# Mutational analysis of a nanobody designed against MqsR

The nanobody (VHH) covered a surface of the Burkholderiaceae mRNA interferase MqsR where a helix lay beside an extended loop. This surface offered hydrophobic side chains and exposed backbone, bordered by charged residues. All structures and binding effects described here came from structure prediction, and none was measured in a laboratory.

Target sequence: MEKRTPHCKLLRIKALIETGKVRLTTSAVVGARQLGFTEREALDVVMSLTDLDFHKSMTTYADHTIWQDVYRPFTVHGDVYLKLTVIDGVLIVSFKER

Starting nanobody sequence: QVKLEESGGGSVQTGGSLRLTCAASGRTDSLIAMGWFRQAPGKEREFVSGINLADGRTGYADSVKGRFTISRDNAKNTVDLQMNSLKPEDTAIYYCAASSNDIVLSSSRSYDYWGQGTQVTVSS

Predicted starting complex, target first:
């Protein structure tokens, strides 16, 4: 399923990062490094998002109750595709080249 | 400390082309990126295109991709926006912007310096 509104407000997403309740996926860590981001810089990209970067929200293929918010910012290392998911109070960050 | 001047705006018919130029002066050695934003009457300012001044990497809003090309001349401290296949919805004030220390270049909040803007009008 898809929708044109964020499932989780950026205020909450940024608060989870500030309190350390965040994980980058293994592919996000590798992908960010290959693009030239440190892990800290990858999280700084998320901290800098605005609603204008929002693209869509969609459910995972495996579980239609889990929503993922997609953001597509242009950065110093190029276009980035972010998927942001909150599961059990932890932000899961997927990060790759767009 | 950095001054930006846009030029090249004007009126053109649908399907036409314009080339905007932004010249940066002052303490330009700290700049890491330059970009173009636009604002139509009654709408919010939106990202058009940006360029990383160190490596030349570029980005575009979806609405202009394939029609607009951003390029730079580091020796002259200028950035150009070649606008082809213009449409009436491209009508706006176009602003040049520059950043010295931020990583998200599609966000207007990342830009410390702004030009005065140049009008682009595309008629039917």
């Amino acid at each position: 399923m898809e929708k044109r509104t964020p499932h989780c407000k950026l205020l909450r997403i940024k608060a989870l990062i500030e309190t350390g309740k965040v994980r980058l996926t293994t592919s996000a860590v590798v992908g960010a490094r290959q693009l030239g981001f440190t892990e800290r810089e990858a999280l700084d990209v998320v901290m800098s998002l605005t609603d204008l970067d929002f693209h869509k929200s969609m459910t995972t293929y495996a579980d239609h109750t889990i929503w993922q918010d997609v953001y597509r910012p242009f950065t110093v290392h190029g276009d980035v595709y972010l998927k942001l998911t909150v599961i059990d109070g932890v932000l899961i960050v997927s990060f790759k080249e767009r | 400390q950095v001054k930006l001047e846009e030029s090249g705006g004007g009126s053109v018919q649908t399907g036409g082309s314009l080339r905007l130029t932004c010249a940066a002066s002052g303490r330009t050695d700290s700049l890491i990126a330059m970009g173009w934003f636009r604002q139509a009457p009654g709408k919010e300012r939106e990202f058009v295109s940006g360029i990383n001044l160190a490596d030349g990497r570029t980005g575009y809003a979806d609405s202009v991709k394939g029609r607009f090309t951003i390029s730079r001349d580091n020796a002259k401290n200028t950035v150009d926006l070649q606008m082809n296949s213009l449409k009436p919805e491209d009508t706006a004030i176009y602003y040049c912007a520059a950043s010295s220390n931020d990583i998200v270049l599609s966000s207007s909040r990342s830009y410390d310096y702004w030009g005065q803007g140049t009008q682009v009008t595309v008629s039917s």

Residues were numbered sequentially along each chain, without an antibody numbering scheme. In the starting model, binder CDR3 residues Ile103, Leu105 and Ser106 formed backbone hydrogen bonds with the target loop at Phe74 and Val76, while binder Val104 rested against the helix. From CDR2, Asn52 hydrogen-bonded to the backbone of target Val76, and Arg57 lay against target His77 and Gly78. In the framework, Phe47 contacted target Phe74, and Asp62 formed salt bridges with target Arg72 and Arg98.

Each mutant was made from, and compared with, the best binder at that point, termed the parent sequence.

(1) Binding was evaluated for S106G, which was predicted to hurt it. In the parent, binder Ser106 hydrogen-bonded to target Asp53 and to the backbone of target Phe74, against which it also packed. The mutant could not be placed confidently on the target. Glycine lacks a hydroxyl and makes a loop more flexible, and either change may have contributed.

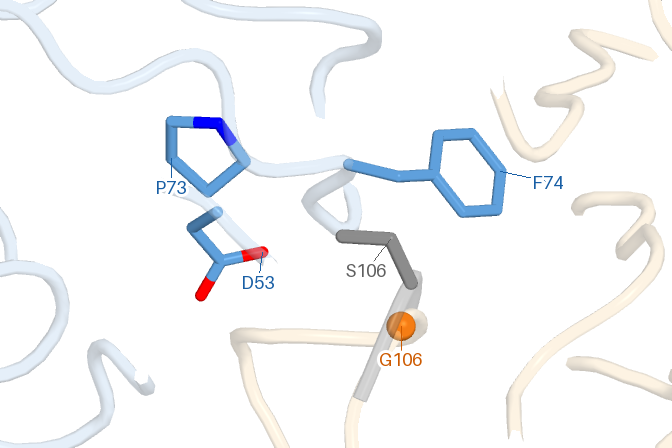
S106G is shown with the old side chain in gray, the new residue in orange, and target Asp53, Pro73 and Phe74 in blue. Only one of the repeated predictions is pictured each time, with dashes for its possible hydrogen bonds; the text counts only contacts that most of the models share.

(2) With V104F, binding was expected to decrease relative to the parent sequence. Binder Val104 had fitted against Val45 and Ser48 of the target helix, and no reliable arrangement emerged with phenylalanine. The aromatic ring was probably too large for the space between the target's helix and loop.

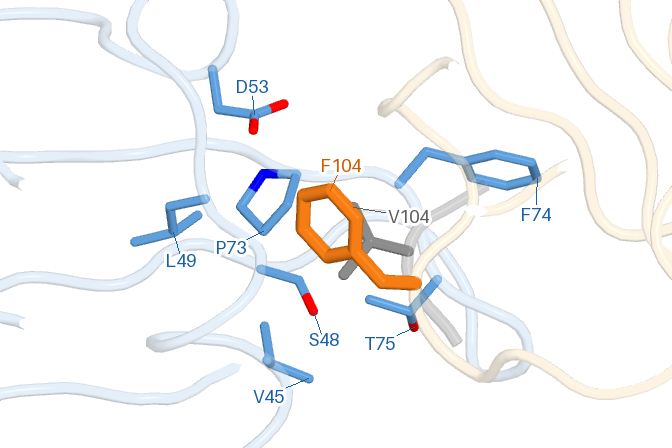
V104F is shown among target Val45, Ser48, Leu49, Asp53 and Pro73 to Thr75.

(3) The binder bearing I103L and S106K underperformed the parent sequence by a wide margin in the prediction. Binder Ile103 had contacted target Asp44, Val45 and Val76, and binder Ser106 had linked target Asp53 and Phe74. Leucine only moved a branch point, whereas lysine added length and charge, but this mutant alone, with its uncertain placement, could not separate their effects.

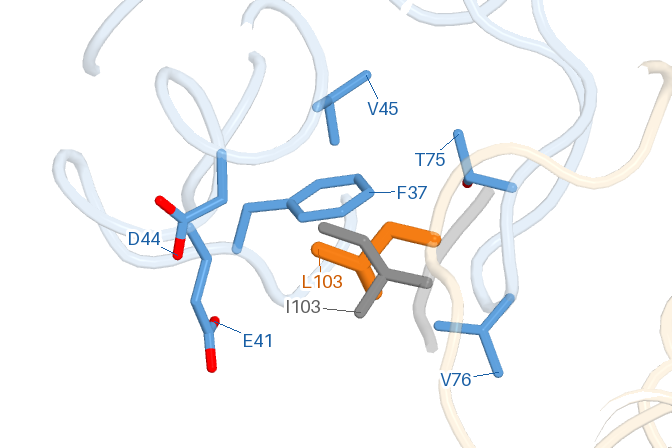
I103L is shown beside target Phe37, Glu41, Asp44, Val45 and Val76.

(4) Binding was evaluated for S106K alone, which was predicted to hurt it severely. Lysine was therefore sufficient for a large loss, and again no dependable complex resulted. Although it might have been expected to pair with target Asp53, its long chain probably could not reproduce serine's close hydrogen bonds, and target Arg72 and Arg98 may have repelled it.

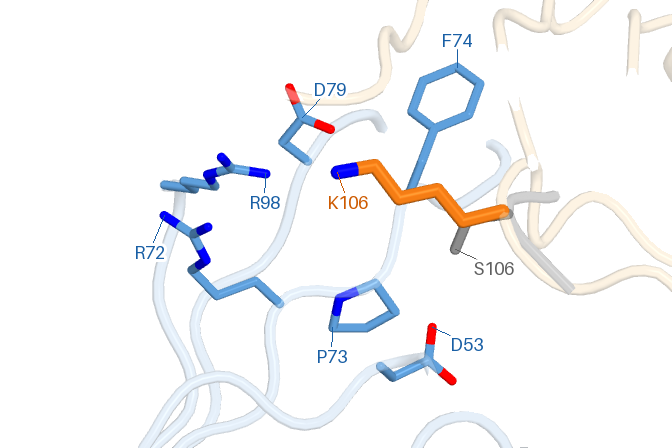
S106K is overlaid on the parent's pose, with target Asp53, Arg72, Phe74 and Arg98.

(5) With S100L and D102K, binding was expected to increase relative to the parent sequence. Binder position 100 made no stable target contact before or after. Binder Asp102 had grazed target Ser48 and Val76, Lys102 grazed only Val76, and neighbouring Ile103 lost its contact with target Asp44. These contacts did not explain the gain, although a positive charge may have suited the acidic target helix. Both mutations were carried forward, and neither could be credited individually.

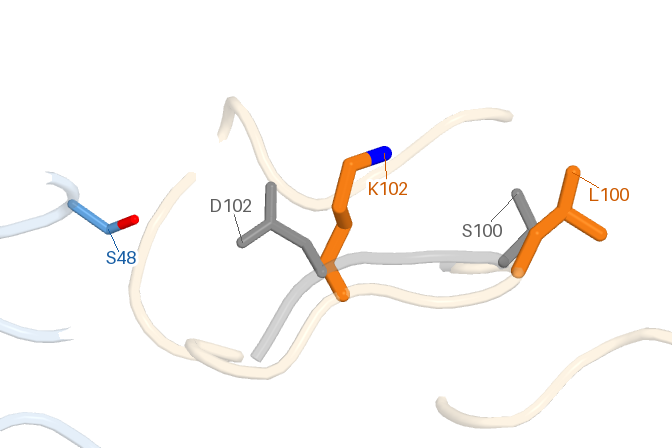
D102K and S100L are shown with target Ser48.

(6) The binder bearing G59R, K102E and L105Y was predicted to fall far short of the parent sequence. Binder Leu105 had lain along target Phe74, Thr75 and Val76, whereas binder Gly59, in CDR2, and Lys102 had only brushed the target. The mutant's position was unresolved. Crowding by tyrosine or arginine and the charge reversal were all plausible causes.

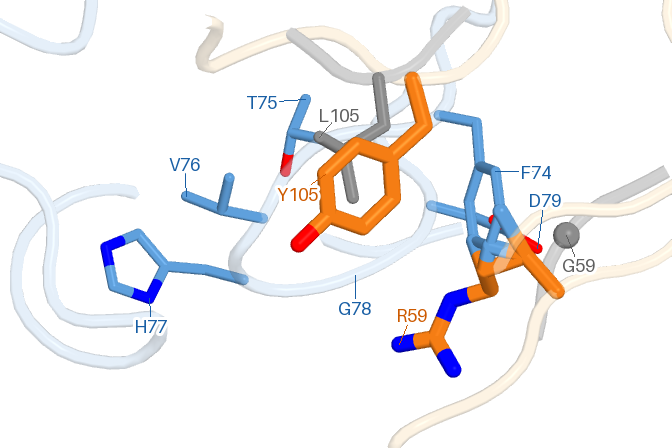
L105Y and G59R are shown along the target loop from Phe74 to Asp79.

(7) Binding was evaluated for S106G in the updated parent sequence, and the mutation hurt predicted binding here too. Binder Gly106 kept the backbone-to-backbone hydrogen bond with target Phe74 but lost serine's other contacts with that residue and its bond to target Asp53. Binder Ile103 also came away from target Val76. This suggested that the serine side chain itself helped anchor CDR3.

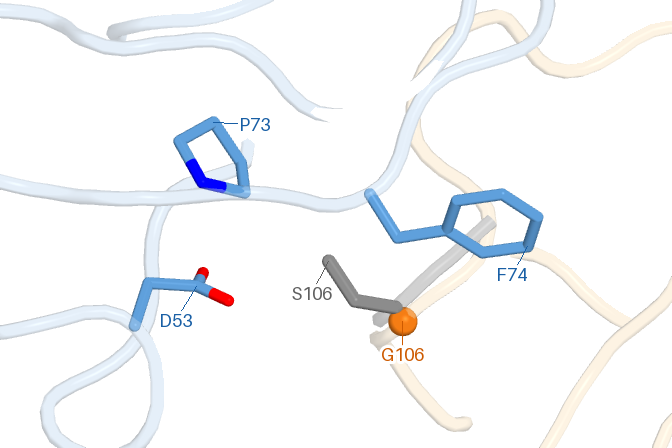
S106G is shown near target Asp53, Pro73 and Phe74.

(8) With G59R, I103V and S106N, binding was expected to drop sharply relative to the parent sequence. In that parent, binder Ile103 contacted target Phe37, Glu41, Val45 and Val76. Valine may have underfilled this patch, while asparagine and arginine may have crowded target Phe74. No trustworthy binding geometry was obtained to distinguish these possibilities.

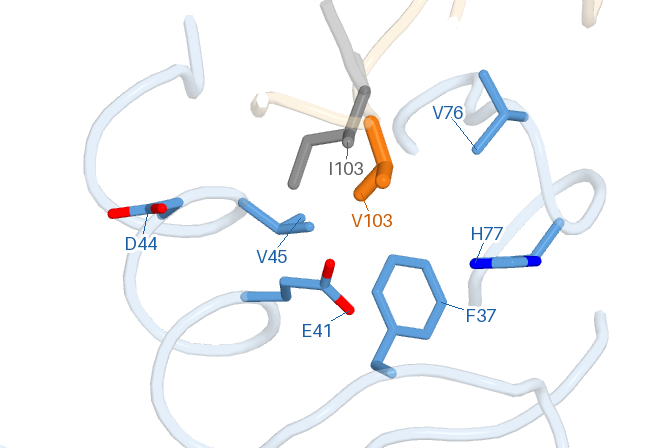
I103V is shown with target Phe37, Glu41, Asp44, Val45, Val76 and His77.

(9) The binder bearing L105R and S106L greatly underperformed the parent sequence in the calculations. Both original residues had held the backbone of target Phe74, and the mutant had no well-defined bound position. Arginine brought charge to a hydrophobic contact and leucine removed the hydroxyl facing target Asp53, so either could have been responsible.

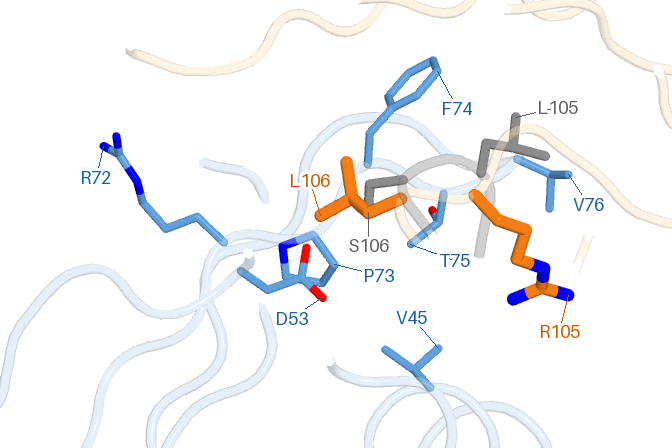
L105R and S106L are overlaid on the parent's pose, with target Val45, Asp53 and Arg72 to Val76.

(10) Binding was evaluated for I103G, V104S and S106T, which together were predicted to weaken it greatly. The first two mutations stripped away hydrophobic surface that had met target Val45. Threonine kept a hydroxyl at binder position 106 but added a methyl group. The new contacts were uncertain, so lost packing remained a likely but unproven cause.

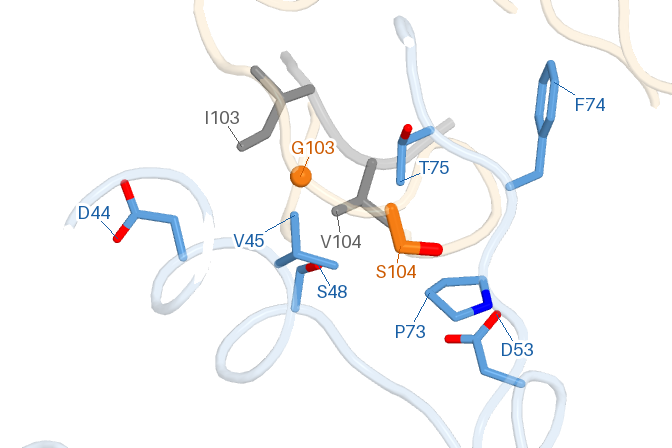
I103G and V104S are shown with target Asp44, Val45, Ser48 and Pro73 to Thr75.

(11) With I103M and S106Y, binding was expected to fall well below that of the parent sequence. No convincing complex was modelled. Tyrosine carries its hydroxyl much farther out than serine, probably too far to bridge target Asp53 and Phe74. The effect of the flexible methionine near target Phe37 and Val45 was not isolated.

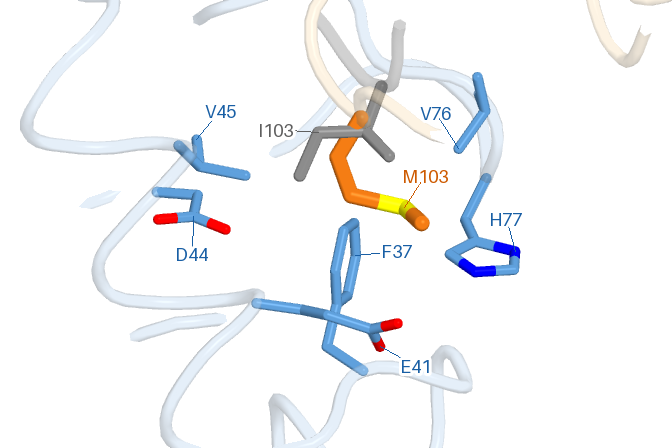
I103M is shown beside target Phe37, Glu41, Asp44, Val45 and Val76.

(12) The binder bearing K102Y was computed to perform far below the parent sequence. Binder Lys102 had made only glancing contact with target Val76, yet the mutant could not be positioned reliably. The contacts did not account for so large a loss. An aromatic ring here may have altered the shape of CDR3.

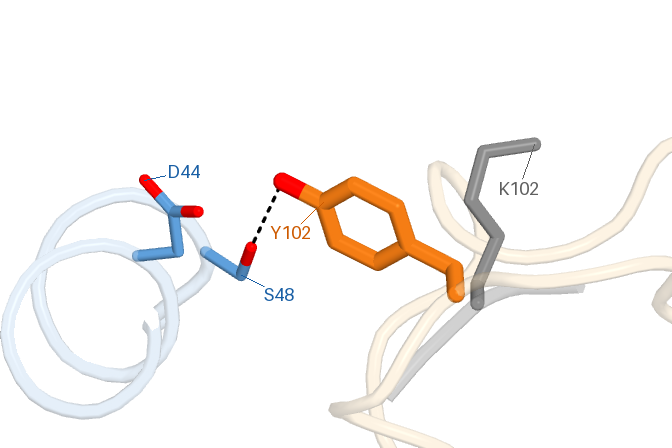
K102Y is shown near target Asp44 and Ser48.

(13) Binding was evaluated for G59V and V104A, which were predicted to impair it heavily. Binder Gly59 had sat at the edge of target Phe74 and Asp79, where valine may have lacked room. Alanine, conversely, may have left a gap beside target Val45 and Ser48. The mutant's placement was doubtful, and neither mutation was tested alone.

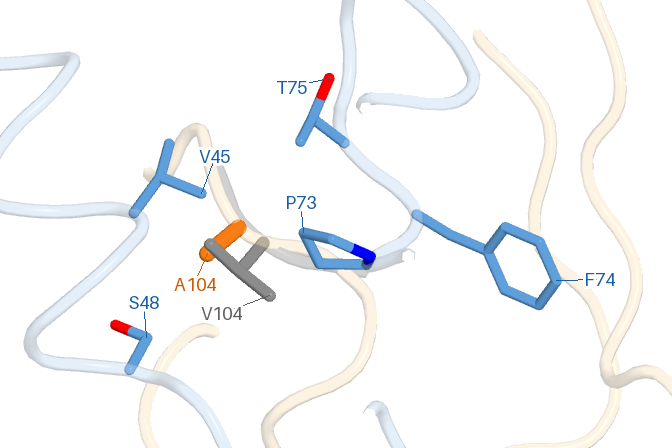
V104A is shown with target Val45, Ser48 and Pro73 to Thr75.

(14) With I103L alone, binding was expected to increase relative to the parent sequence. Binder Leu103 retained contact with target Phe37, Glu41 and Val45 and kept the backbone hydrogen bond to target Val76, although it no longer packed against that residue. Binder Arg57 regained contact with target Gly78. Leucine's different branching may have let the binder settle more favorably. The mutation was carried forward, and its outcome supported S106K as the cause of the loss in mutant 3.

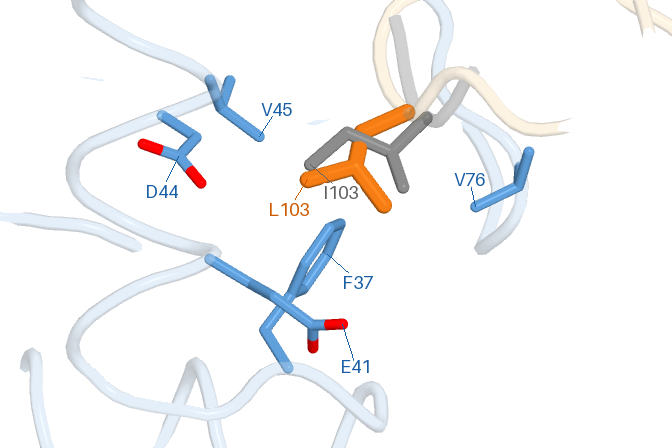
I103L is shown among target Phe37, Glu41, Asp44, Val45 and Val76.

(15) The binder bearing V104T was predicted to perform about like the parent sequence. Threonine, similar in shape to valine, stayed against target Ser48 and added a hydrogen bond to it, but binder positions 103 and 104 both lost their packing with target Val45. The polar gain apparently offset the hydrophobic loss, and the parent was retained.

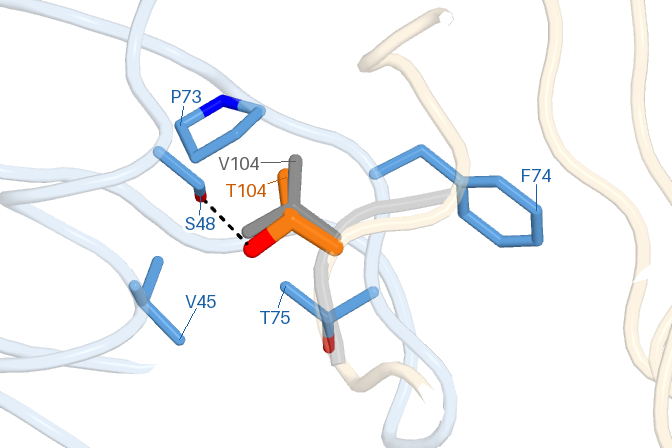
V104T is shown beside target Val45, Ser48 and Pro73 to Thr75.

(16) Binding was evaluated for S99L, V104T and S110N, which together were predicted to help it. Binder position 99 remained without stable target contact, Thr104 touched the helix and loop only lightly, and Asn110 newly grazed target Ser48. Elsewhere, binder Ser107 gained a hydrogen bond to the backbone of target Ser48, binder Arg57 reached target Phe74, and binder Leu103 exchanged packing with target Val45 for Val76. Because V104T alone had been neutral, the gain probably involved one or both other mutations, perhaps through a shift in CDR3. All three were carried forward.

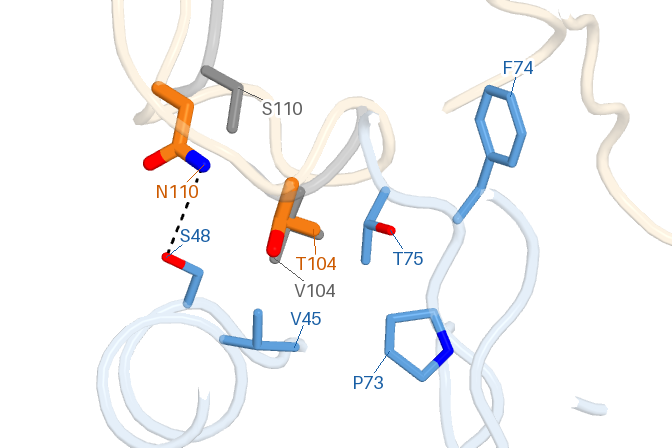
V104T and S110N are shown with target Val45, Ser48 and Pro73 to Thr75.

(17) With A54K, T58A and R109E, binding was expected to stay level with the parent sequence. Binder positions 54 and 109 had no persistent target contact in either form, and position 58 skimmed target Phe74 as either threonine or alanine. Their peripheral roles probably explained why even a charge reversal was tolerated. The mutations were not adopted.

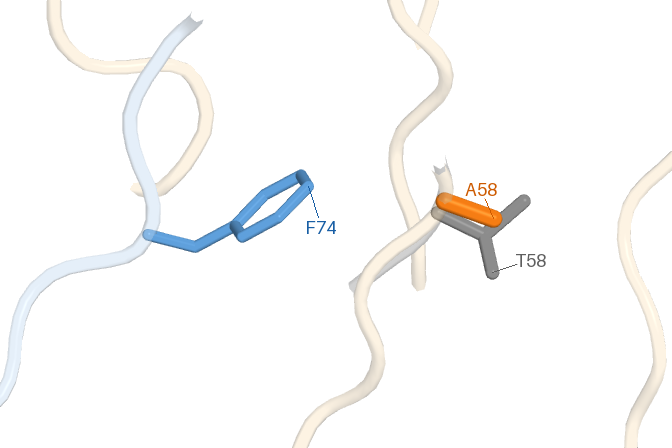
T58A is shown next to target Phe74.

The best design overall was mutant 16, which carried S99L, S100L, D102K, I103L, V104T and S110N, all in CDR3. It was predicted to bind far better than the starting nanobody, and its interface was modelled with moderate confidence.

Final nanobody sequence: QVKLEESGGGSVQTGGSLRLTCAASGRTDSLIAMGWFRQAPGKEREFVSGINLADGRTGYADSVKGRFTISRDNAKNTVDLQMNSLKPEDTAIYYCAALLNKLTLSSSRNYDYWGQGTQVTVSS

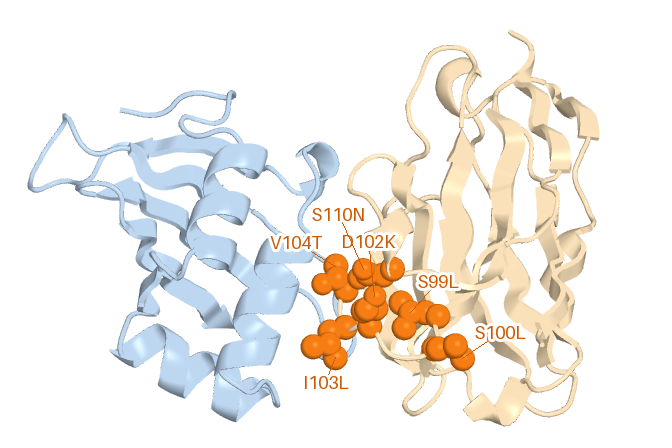
The final complex is shown with the target in pale blue, the binder in pale orange and the side chains that differ from the start as orange spheres.

The predictions favored a binder whose CDR3 paired with the backbone of target Phe74 and Val76, with binder positions 103 to 106 carrying the interface. Leucine was preferred over isoleucine at 103, and a small branched residue, valine or threonine, suited 104. Hydrophobic Leu105 was retained, although it was only ever replaced alongside other mutations. Position 106 favored serine, whose compact hydroxyl reached target Asp53. Binder Phe47, Asn52, Arg57 and Ser107 supported this core, as did the salt bridges from binder Asp62, but none of these was varied.

The predictions disfavored aromatic residues at binder positions 102 and 104, and every mutant that replaced Ser106. Enlarging Gly59, shrinking positions 103 or 104, and placing arginine or tyrosine at 105 also accompanied large losses, but only in combinations, so the case for avoiding them was less certain.